# Minibinder mutations against a Saccharibacteria cytidine deaminase

Target, cytidine deaminase from a Candidatus Saccharibacteria bacterium: MTQDNVFIAPLKKLAKASKAQLGGVACFVLKNGAIISSGLNHNPTGKPMEMLVDGKLVSRPEVVHAEVAAIQAATANGVDLADATLLLTMSPCIKCAQQIVKTDIARVHYLYEWWDKAGLDTLRAANVKVKKVRQEK

Starting minibinder, 72 residues: SEFEEIIELLYLLSKGDPDNEEYLKRKVLRMLKRMLSDAEDPDDIKMFKHLIKLAEDGDYENAYYNMKRPDR

Modelled complex:
Amino acid sequence: MTQDNVFIAPLKKLAKASKAQLGGVACFVLKNGAIISSGLNHNPTGKPMEMLVDGKLVSRPEVVHAEVAAIQAATANGVDLADATLLLTMSPCIKCAQQIVKTDIARVHYLYEWWDKAGLDTLRAANVKVKKVRQEK
Amino acid sequence: SEFEEIIELLYLLSKGDPDNEEYLKRKVLRMLKRMLSDAEDPDDIKMFKHLIKLAEDGDYENAYYNMKRPDR
């Protein structure tokens, strides 16, 4: 069982590389004490990450979420996700949780709990273990 | 704006200034509670309740990122 603490600073550094105005989200896929895949929220089209709708910034629909990016990269490289842990800066939304439950990922750990808890509820219902990581100051 | 002011207060609290924490915490909680009482959208109500609990618990970094990114 891998300690999350050594990966917190690198995960936060990866999140800062995001071009999102609303803030970056980063994901590591962890297995056997190593990072076997990573992902960062991004727009694959090269367009901005956000658009204005009624004067408010909203994410563009083509934006790829960090957890989906990490899973897609692992799958493309033939990486076995069984018993893997996702480490996220922020807990997943319901759509990303639905993608996670289609995999053999066993655990989702996160630094910050997003206000909409439907994603975590979806993971729990599918017996994916969830944990908020304690951060040392 | 009031929204931006709350984000700035949460950022300052997340950096840990012990001389001002009590004052800043009370100020941000007062502002969040007013926004909750004025909120009509169910998602805004959920978000402000979440932010208030995080701020009461001293989890200011979590509150800051939630306030900054209401759309996941």
């Amino acid at each position: 069982m891998t300690q999350d603490n050594v990966f917190i600073a690198p995960l936060k550094k990866l999140a800062k590389a995001s071009k999102a105005q609303l803030g970056g989200v980063a994901c590591f896929v962890l297995k056997n004490g190593a990072i076997i895949s990573s992902g960062l929220n991004h727009n694959p089209t090269g367009k901005p990450m956000e658009m204005l709708v009624d004067g408010k910034l909203v994410s563009r629909p083509e934006v790829v979420h960090a957890e989906v990016a990490a899973i897609q990269a692992a799958t493309a490289n033939g990486v076995d996700l069984a018993d893997a842990t996702l480490l996220l800066t922020m807990s997943p939304c319901i759509k990303c949780a639905q993608q996670i439950v289609k995999t053999d990922i066993a655990r989702v750990h996160y630094l910050y709990e997003w206000w909409d808890k439907a994603g975590l509820d979806t993971l729990r219902a599918a017996n994916v273990k969830v944990k908020k990581v304690r951060q040392e100051k | 704006s009031e929204f931006e002011e709350i984000i700035e207060l949460l950022y300052l609290l997340s950096k840990g200034d012990p001389d001002n924490e009590e004052y800043l915490k009370r100020k941000v909680l007062r502002m969040l509670k007013r926004m909750l009482s004025d909120a009509e959208d169910p998602d805004d109500i959920k978000m402000f309740k979440h932010l208030i609990k995080l701020a009461e618990d001293g989890d200011y970094e979590n509150a800051y990122y939630n306030m900054k990114r209401p759309d996941r």

The site centered on the target's loop from Y112 to W115, which offered aromatic side chains and exposed backbone. Around it lay the Q21–G24 loop and V25, the K56–S59 strand, M90 and S91, and lysines K12, K117 and K132. The binder met this surface with helix 3, helix 4 and its C-terminal tail.

All structures and outcomes here were computed, and none was tested experimentally. Each design was made from, and compared with, the best one so far, called the template. Mutations always refer to the binder.

## 1. M47S

The M47S variant's affinity was estimated to be lower than the template's. M47, in binder helix 3, packed against target W115. Serine still reached that ring, but its short, polar side chain probably covered it less well than methionine did.

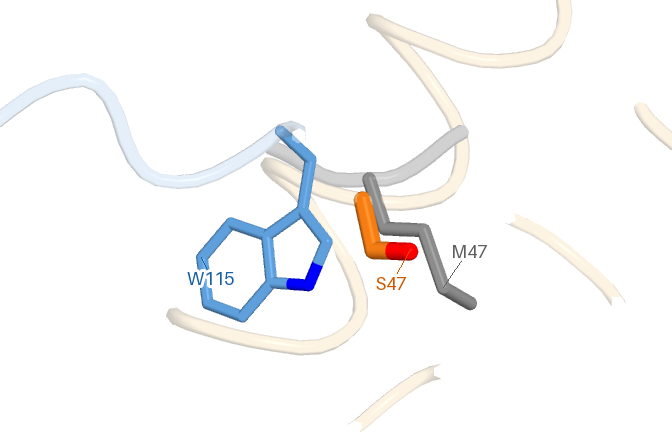
M47S beside target W115, with the old side chain in gray, the new one in orange and target residues in blue. Here and below, any dashes link polar atoms that lie close in one sampled model; the text goes by what most predictions agree on, which may be fewer bonds.

## 2. R72I

As for R72I, it was predicted to hurt binding. The binder's terminal arginine formed a salt bridge with target E67, hydrogen bonded to target H65 and the backbone of M90 and S91, and lay against M90, C93 and W114. Isoleucine kept only the packing on M90 and W114. Binder R69 gained contact with target V25, while binder D71 lost its bond to target S59. Isoleucine may have fitted this recess poorly.

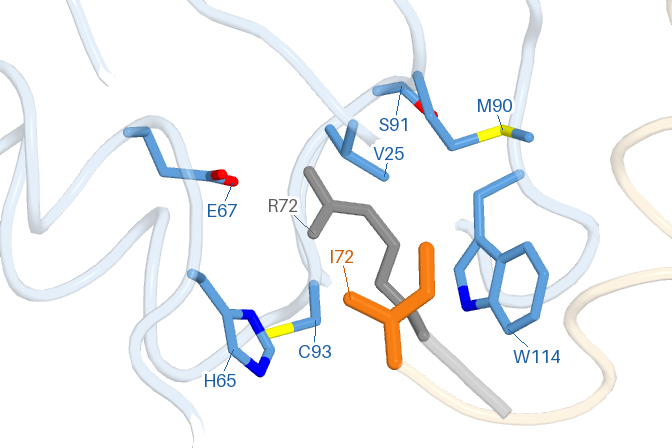
R72I with target H65, E67, M90, S91, C93 and W114.

## 3. R69Q

Incorporating R69Q was expected to leave affinity about the same. R69, in binder helix 4, hydrogen bonded to the backbone of target L22 and G23. Glutamine kept the G23 bond, packed on both residues and preserved the main-chain bond to target W114. This suggested that a neutral side chain could stand in for arginine.

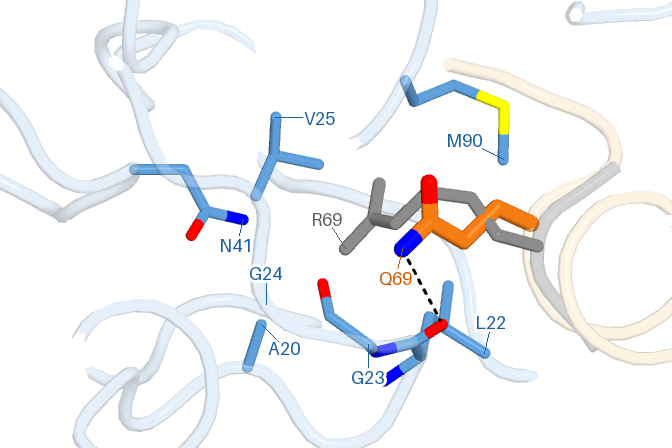
R69Q with target L22, G23, G24 and V25.

## 4. N62Y

N62Y was expected to weaken the complex severely. In binder helix 4, N62 rested on target Y112 and hydrogen bonded to the E113 backbone. With tyrosine, the binder could not be placed reliably on the target, perhaps because the ring was too large for the space.

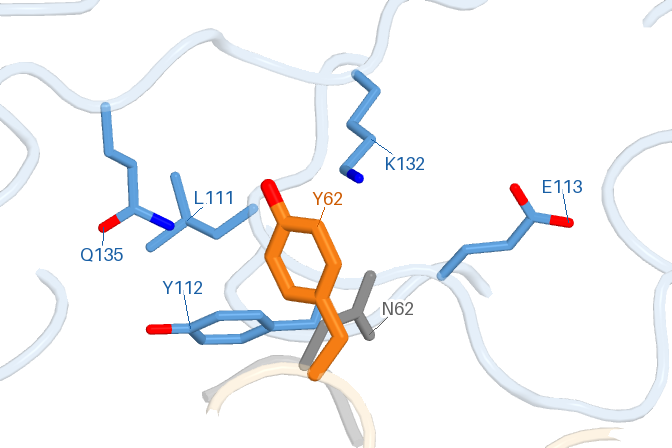
N62Y with target Y112, E113 and K132.

## 5. E61R and R69I

The affinity of the E61R and R69I variant was estimated to fall below the template's. Binder E61, in helix 4, had a salt bridge to target K12 and a hydrogen bond to Y112; arginine kept only the packing on Y112. I69 touched target G23 but made none of R69's hydrogen bonds, and binder P70 lost its backbone bond to target W115. Either a positive charge near K12 or a branched residue at 69 could have been responsible.

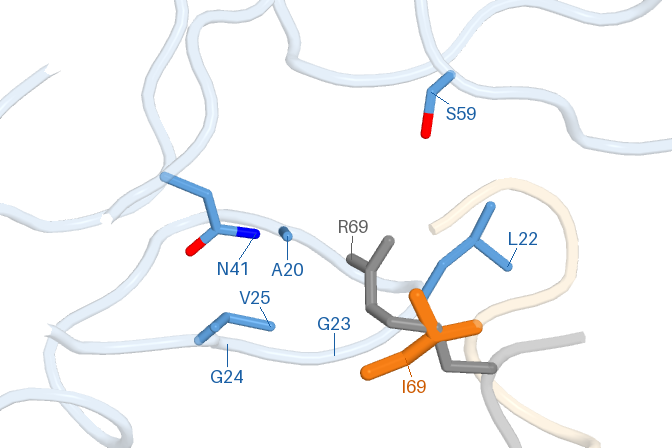
R69I with target L22, G23, G24 and V25.

## 6. D59P

With D59P, binding was predicted to suffer. Binder D59, in the loop before helix 4, formed a salt bridge with target K132, which proline only grazed. Binder N62 picked up a hydrogen bond to K132 and binder N66 gained packing on W115, but these apparently did not offset the lost charge pair or the stiffer loop.

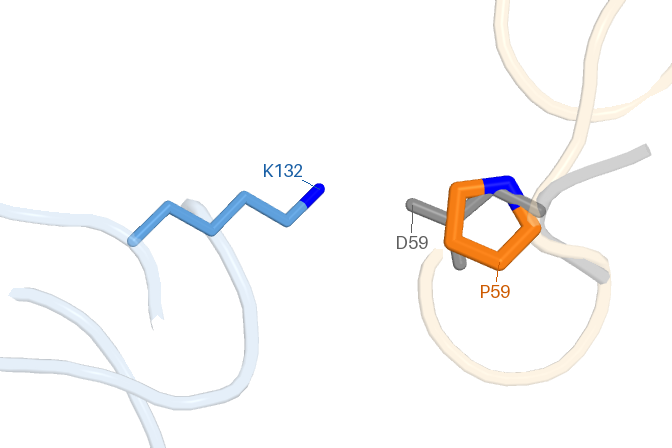
D59P with target K132.

## 7. N62H

Introducing N62H was predicted to reduce affinity sharply. Histidine kept asparagine's contacts with target Y112 and the E113 backbone, and added packing on E113. However, binder H50 stopped packing on E113, and binder D59 lost its salt bridge to target K132. The larger side chain seemed to fit at its neighbors' expense.

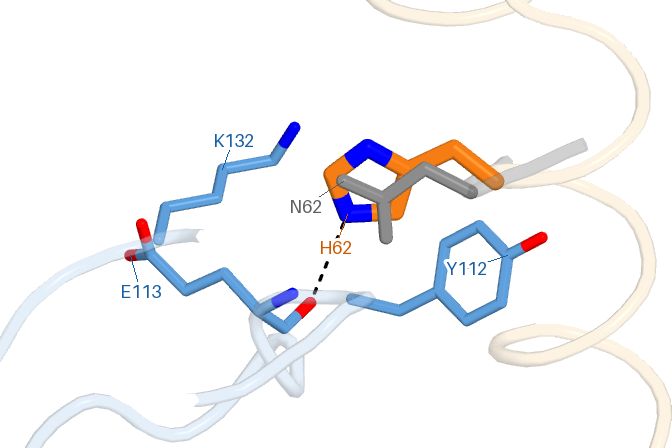
N62H with target Y112, E113 and K132.

## 8. E61K and N62H

Together, E61K and N62H were expected to weaken the complex greatly. K61 lay on target Y112 without glutamate's hydrogen bond to it or salt bridge to K12. H62 behaved as in design 7, with the same neighboring losses. Since N62H alone had a large predicted cost, lysine's share could not be judged.

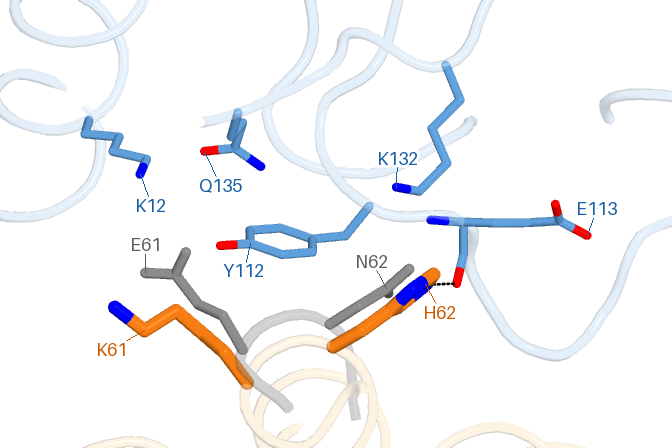
E61K and N62H with target K12, Y112, E113 and K132.

## 9. D71Q

The D71Q variant's estimated affinity was close to the template's. In the binder's tail, D71 hydrogen bonded to the backbone of target S59. Glutamine gave up that bond and only brushed target W114, so the bond and the negative charge both appeared dispensable.

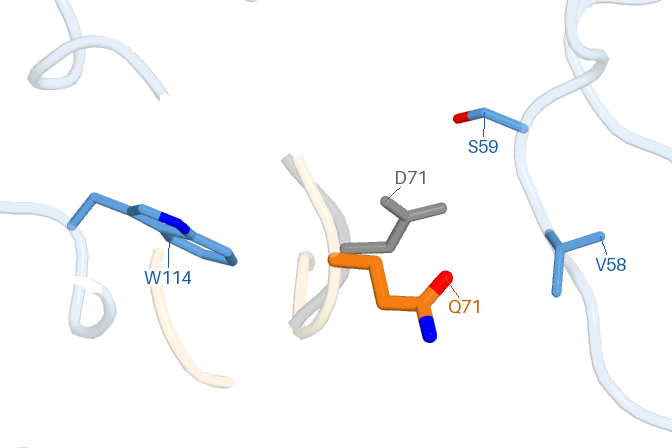
D71Q with target V58, S59 and W114.

## 10. N62F

Turning to N62F, it was predicted to hurt binding badly. Phenylalanine could not reproduce asparagine's side-chain hydrogen bond to the target E113 backbone, and no dependable bound arrangement emerged. The resemblance to N62Y pointed to the ring's bulk, rather than tyrosine's hydroxyl, as the problem.

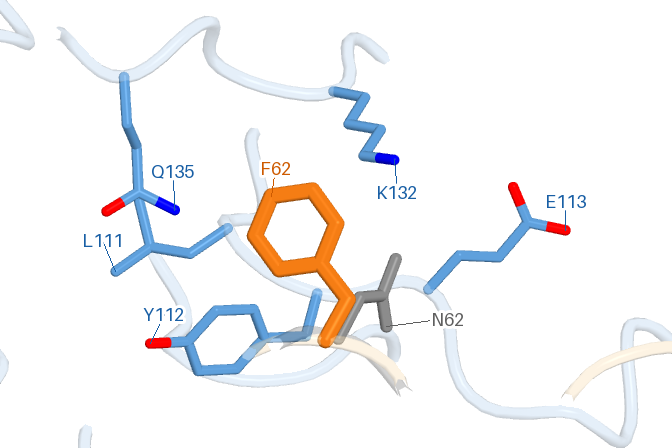
N62F with target Y112, E113 and K132.

## 11. N66K

Incorporating N66K was expected to cut affinity drastically. N66, in binder helix 4, hydrogen bonded to the backbone of target E113 and W115 while packing on W114. The lysine variant yielded no trustworthy model of the complex. An amide can both donate and accept hydrogen bonds, which a long, donor-only lysine probably could not imitate.

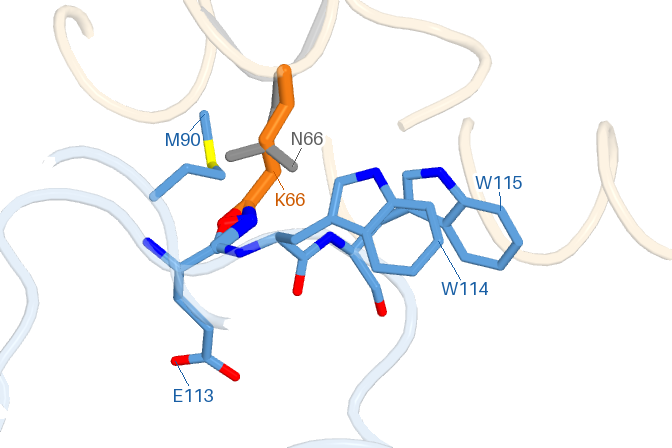
N66K with target E113, W114 and W115.

## 12. D43F

D43F was expected to weaken the complex. Aspartate and phenylalanine both packed on target W115 from binder helix 3, so the contacts did not explain the result. One possibility was that aspartate's charge helped stabilize the start of the helix.

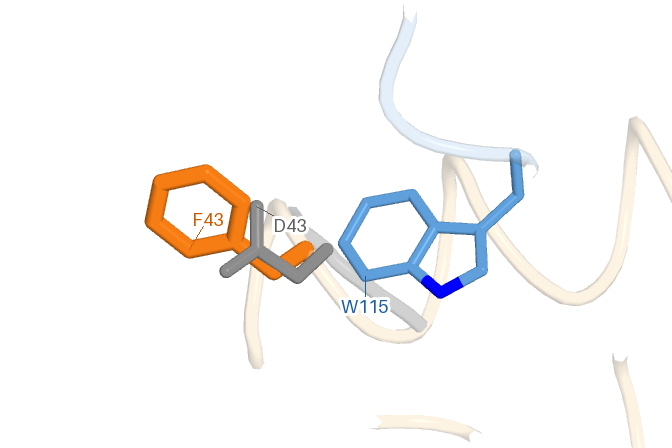
D43F with target W115.

## 13. K46F and R69Y

The variant carrying K46F and R69Y had a lower estimated affinity than the template. F46, in binder helix 3, packed on target W115 as lysine had. Y69 spread across target L22, G23, V25 and M90 and hydrogen bonded to the G24 backbone, but R69's bonds were gone, as was binder P70's bond to W115. Broader packing thus brought no net benefit, although the two mutations' effects could not be separated.

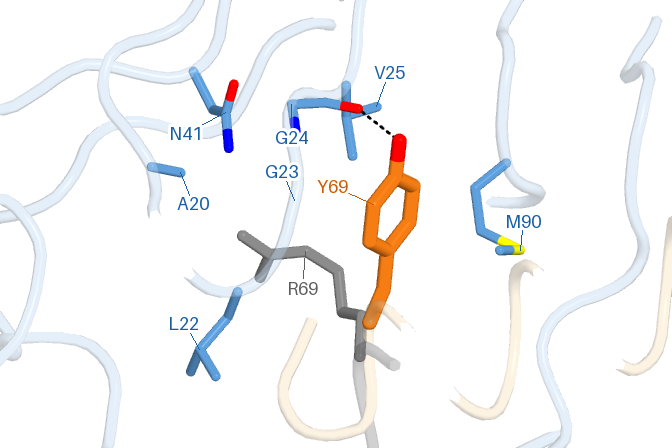
R69Y with target L22, G23, G24, V25 and M90.

## 14. R72V

In the case of R72V, binding was predicted to change little. Valine lost arginine's salt bridge to target E67 and its bonds to the M90 and S91 backbone. It still packed on M90, C93 and W114, and bonded to target H65 through its main chain. Binder H50 gained a hydrogen bond to target K117, while binder residues 69 to 71 each lost one.

The salt bridge therefore appeared optional. Valine's smaller size, and its retained contacts with target C93 and H65, might explain why it fared better than isoleucine.

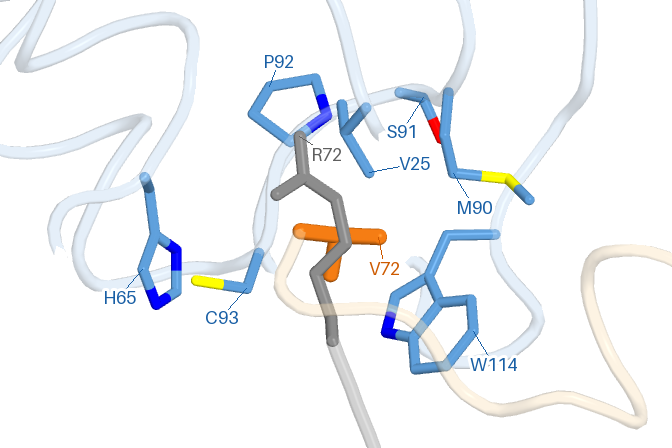
R72V with target H65, M90, S91, C93 and W114.

## 15. R69M and D71N

Combining R69M and D71N was predicted to boost affinity. Methionine gave up arginine's bonds to the target L22 and G23 backbone, packed on G23 and V25, and kept the main-chain bond to W114. N71 lost aspartate's bond to target S59 and only skimmed S59 and W114. A flexible, nonpolar side chain plausibly suited the patch around V25, but neither mutation was tried alone. Both were carried into the new template.

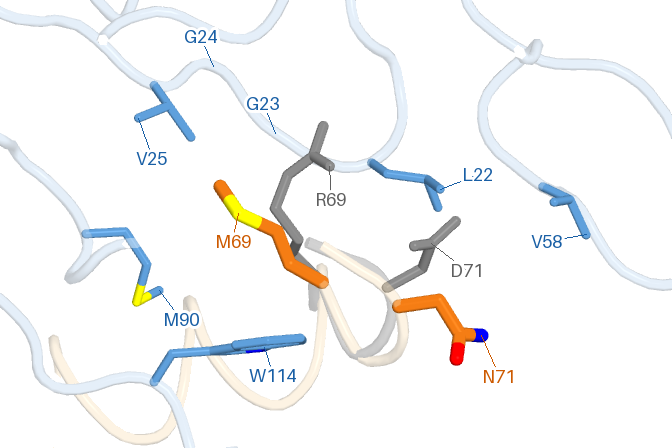
R69M and D71N with target G23, V25, V58 and W114.

## 16. N62Q

N62Q was expected to weaken the complex substantially. Glutamine preserved the packing on target Y112 and the bond to the E113 backbone, and also packed on E113. Binder H50, however, lost its bond to that backbone and its packing on E113 and W114. Even one extra methylene seemed enough to disturb the fit of helix 3.

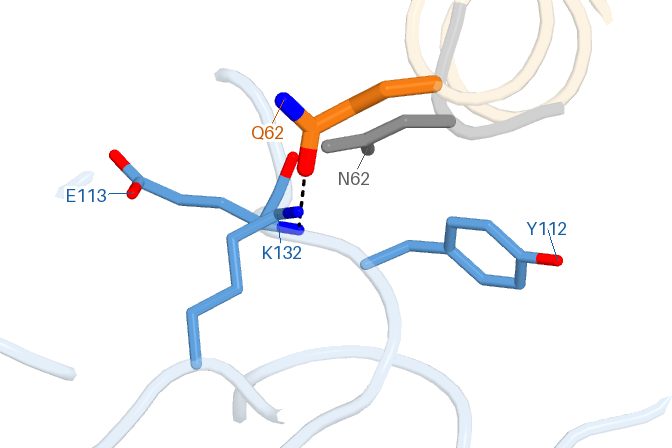
N62Q with target Y112, E113 and K132.

## 17. H50F

The H50F variant's affinity was estimated to exceed the template's. H50, in binder helix 3, packed on target E113, W114 and W115 and hydrogen bonded to the E113 backbone. Phenylalanine kept the packing without the bond, suggesting that a nonpolar ring better suited the two tryptophans. Binder N62 gained a bond to target K132 and binder N66 gained packing on W115, while binder E61 lost its salt bridge to target K12. H50F joined the template.

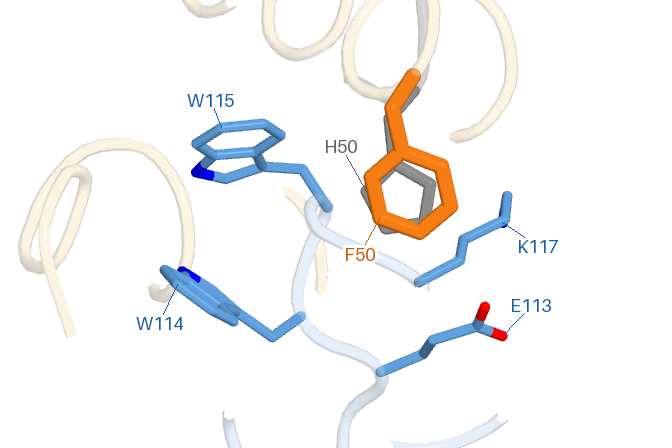
H50F with target E113, W114, W115 and K117.

## 18. P70K

As for P70K, it was predicted to help binding. In the starting design, this tail proline had bonded to target W115 through its backbone; lysine made only glancing contact with W114. Binder M69 exchanged its main-chain bond to W114 for packing against it, and binder R72 lost its links to target H65 and E67. The contacts gave no clear explanation, though removing proline may have let the tail settle differently. P70K was kept in the template.

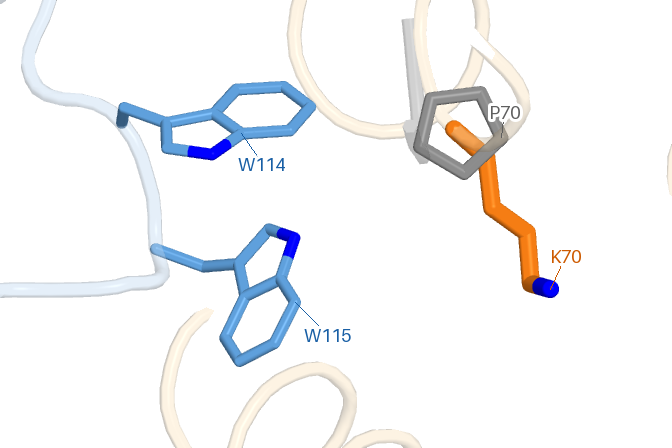
P70K with target W114 and W115.

## 19. N62Q

Incorporating N62Q into this later template was predicted to reduce affinity, though less severely than in design 16. Glutamine again contacted target Y112 and E113, but lacked the hydrogen bond that N62 now made to target K132. Binder D59 also lost its salt bridge to K132. The longer side chain probably upset the arrangement around that lysine.

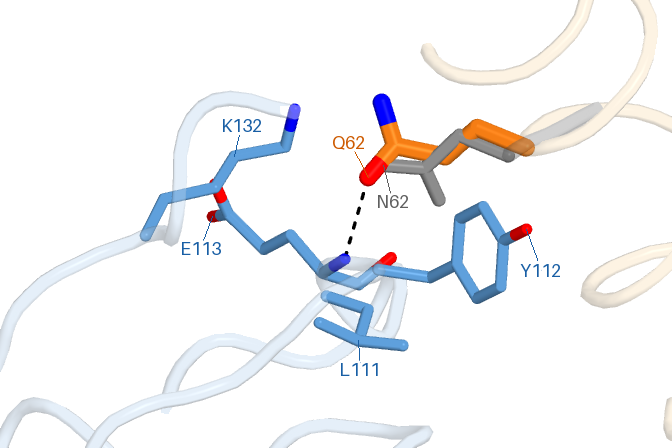
N62Q with target L111, Y112, E113 and K132.

## The final design

Design 18 was the best overall, carrying H50F, R69M, P70K and D71N. It was predicted to bind far better than the starting design, and its interface was modelled with confidence.

Final sequence: SEFEEIIELLYLLSKGDPDNEEYLKRKVLRMLKRMLSDAEDPDDIKMFKFLIKLAEDGDYENAYYNMKMKNR

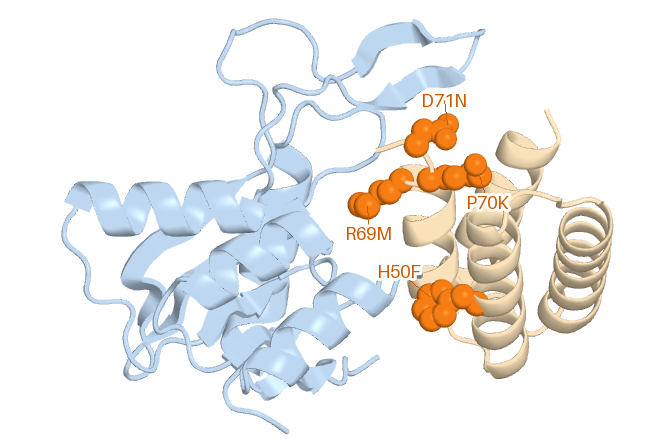
The whole final complex, with the target in pale blue, the binder in pale orange and side chains that differ from the start as orange spheres.

## What this target wants from a binder

The predictions favored a close fit to the target's Y112–W115 loop, anchored by binder asparagines 62 and 66, both bonded to its backbone. Every replacement tried at 62 was larger and lowered predicted affinity, even glutamine, and lysine at 66 was also heavily disfavored.

Around the target's tryptophans, the predictions preferred phenylalanine to histidine at binder position 50 and methionine to serine at 47. Aromatic rings were no general solution: phenylalanine was disfavored at 43, as was the pairing of F46 with Y69.

At the edge of the site, binder D59 and N62 held target K132, and proline at 59 was best avoided. Binder E61 and Y65 covered target Y112. A positive charge at 61 appeared only in disfavored double mutants, and the final design did without the salt bridge to target K12.

Toward the C-terminus, the predictions favored binder M69, against target G23, V25 and W114, in combination with N71, along with lysine in place of proline at 70. In the final model, binder K68 engaged target Q21 and L22, N71 rested on target V58, and R72 only packed on W114. Position 72 had tolerated valine but not isoleucine. The tail's original polar contacts appeared largely expendable, whereas the two compact amides on the target's aromatic loop were the features most worth preserving.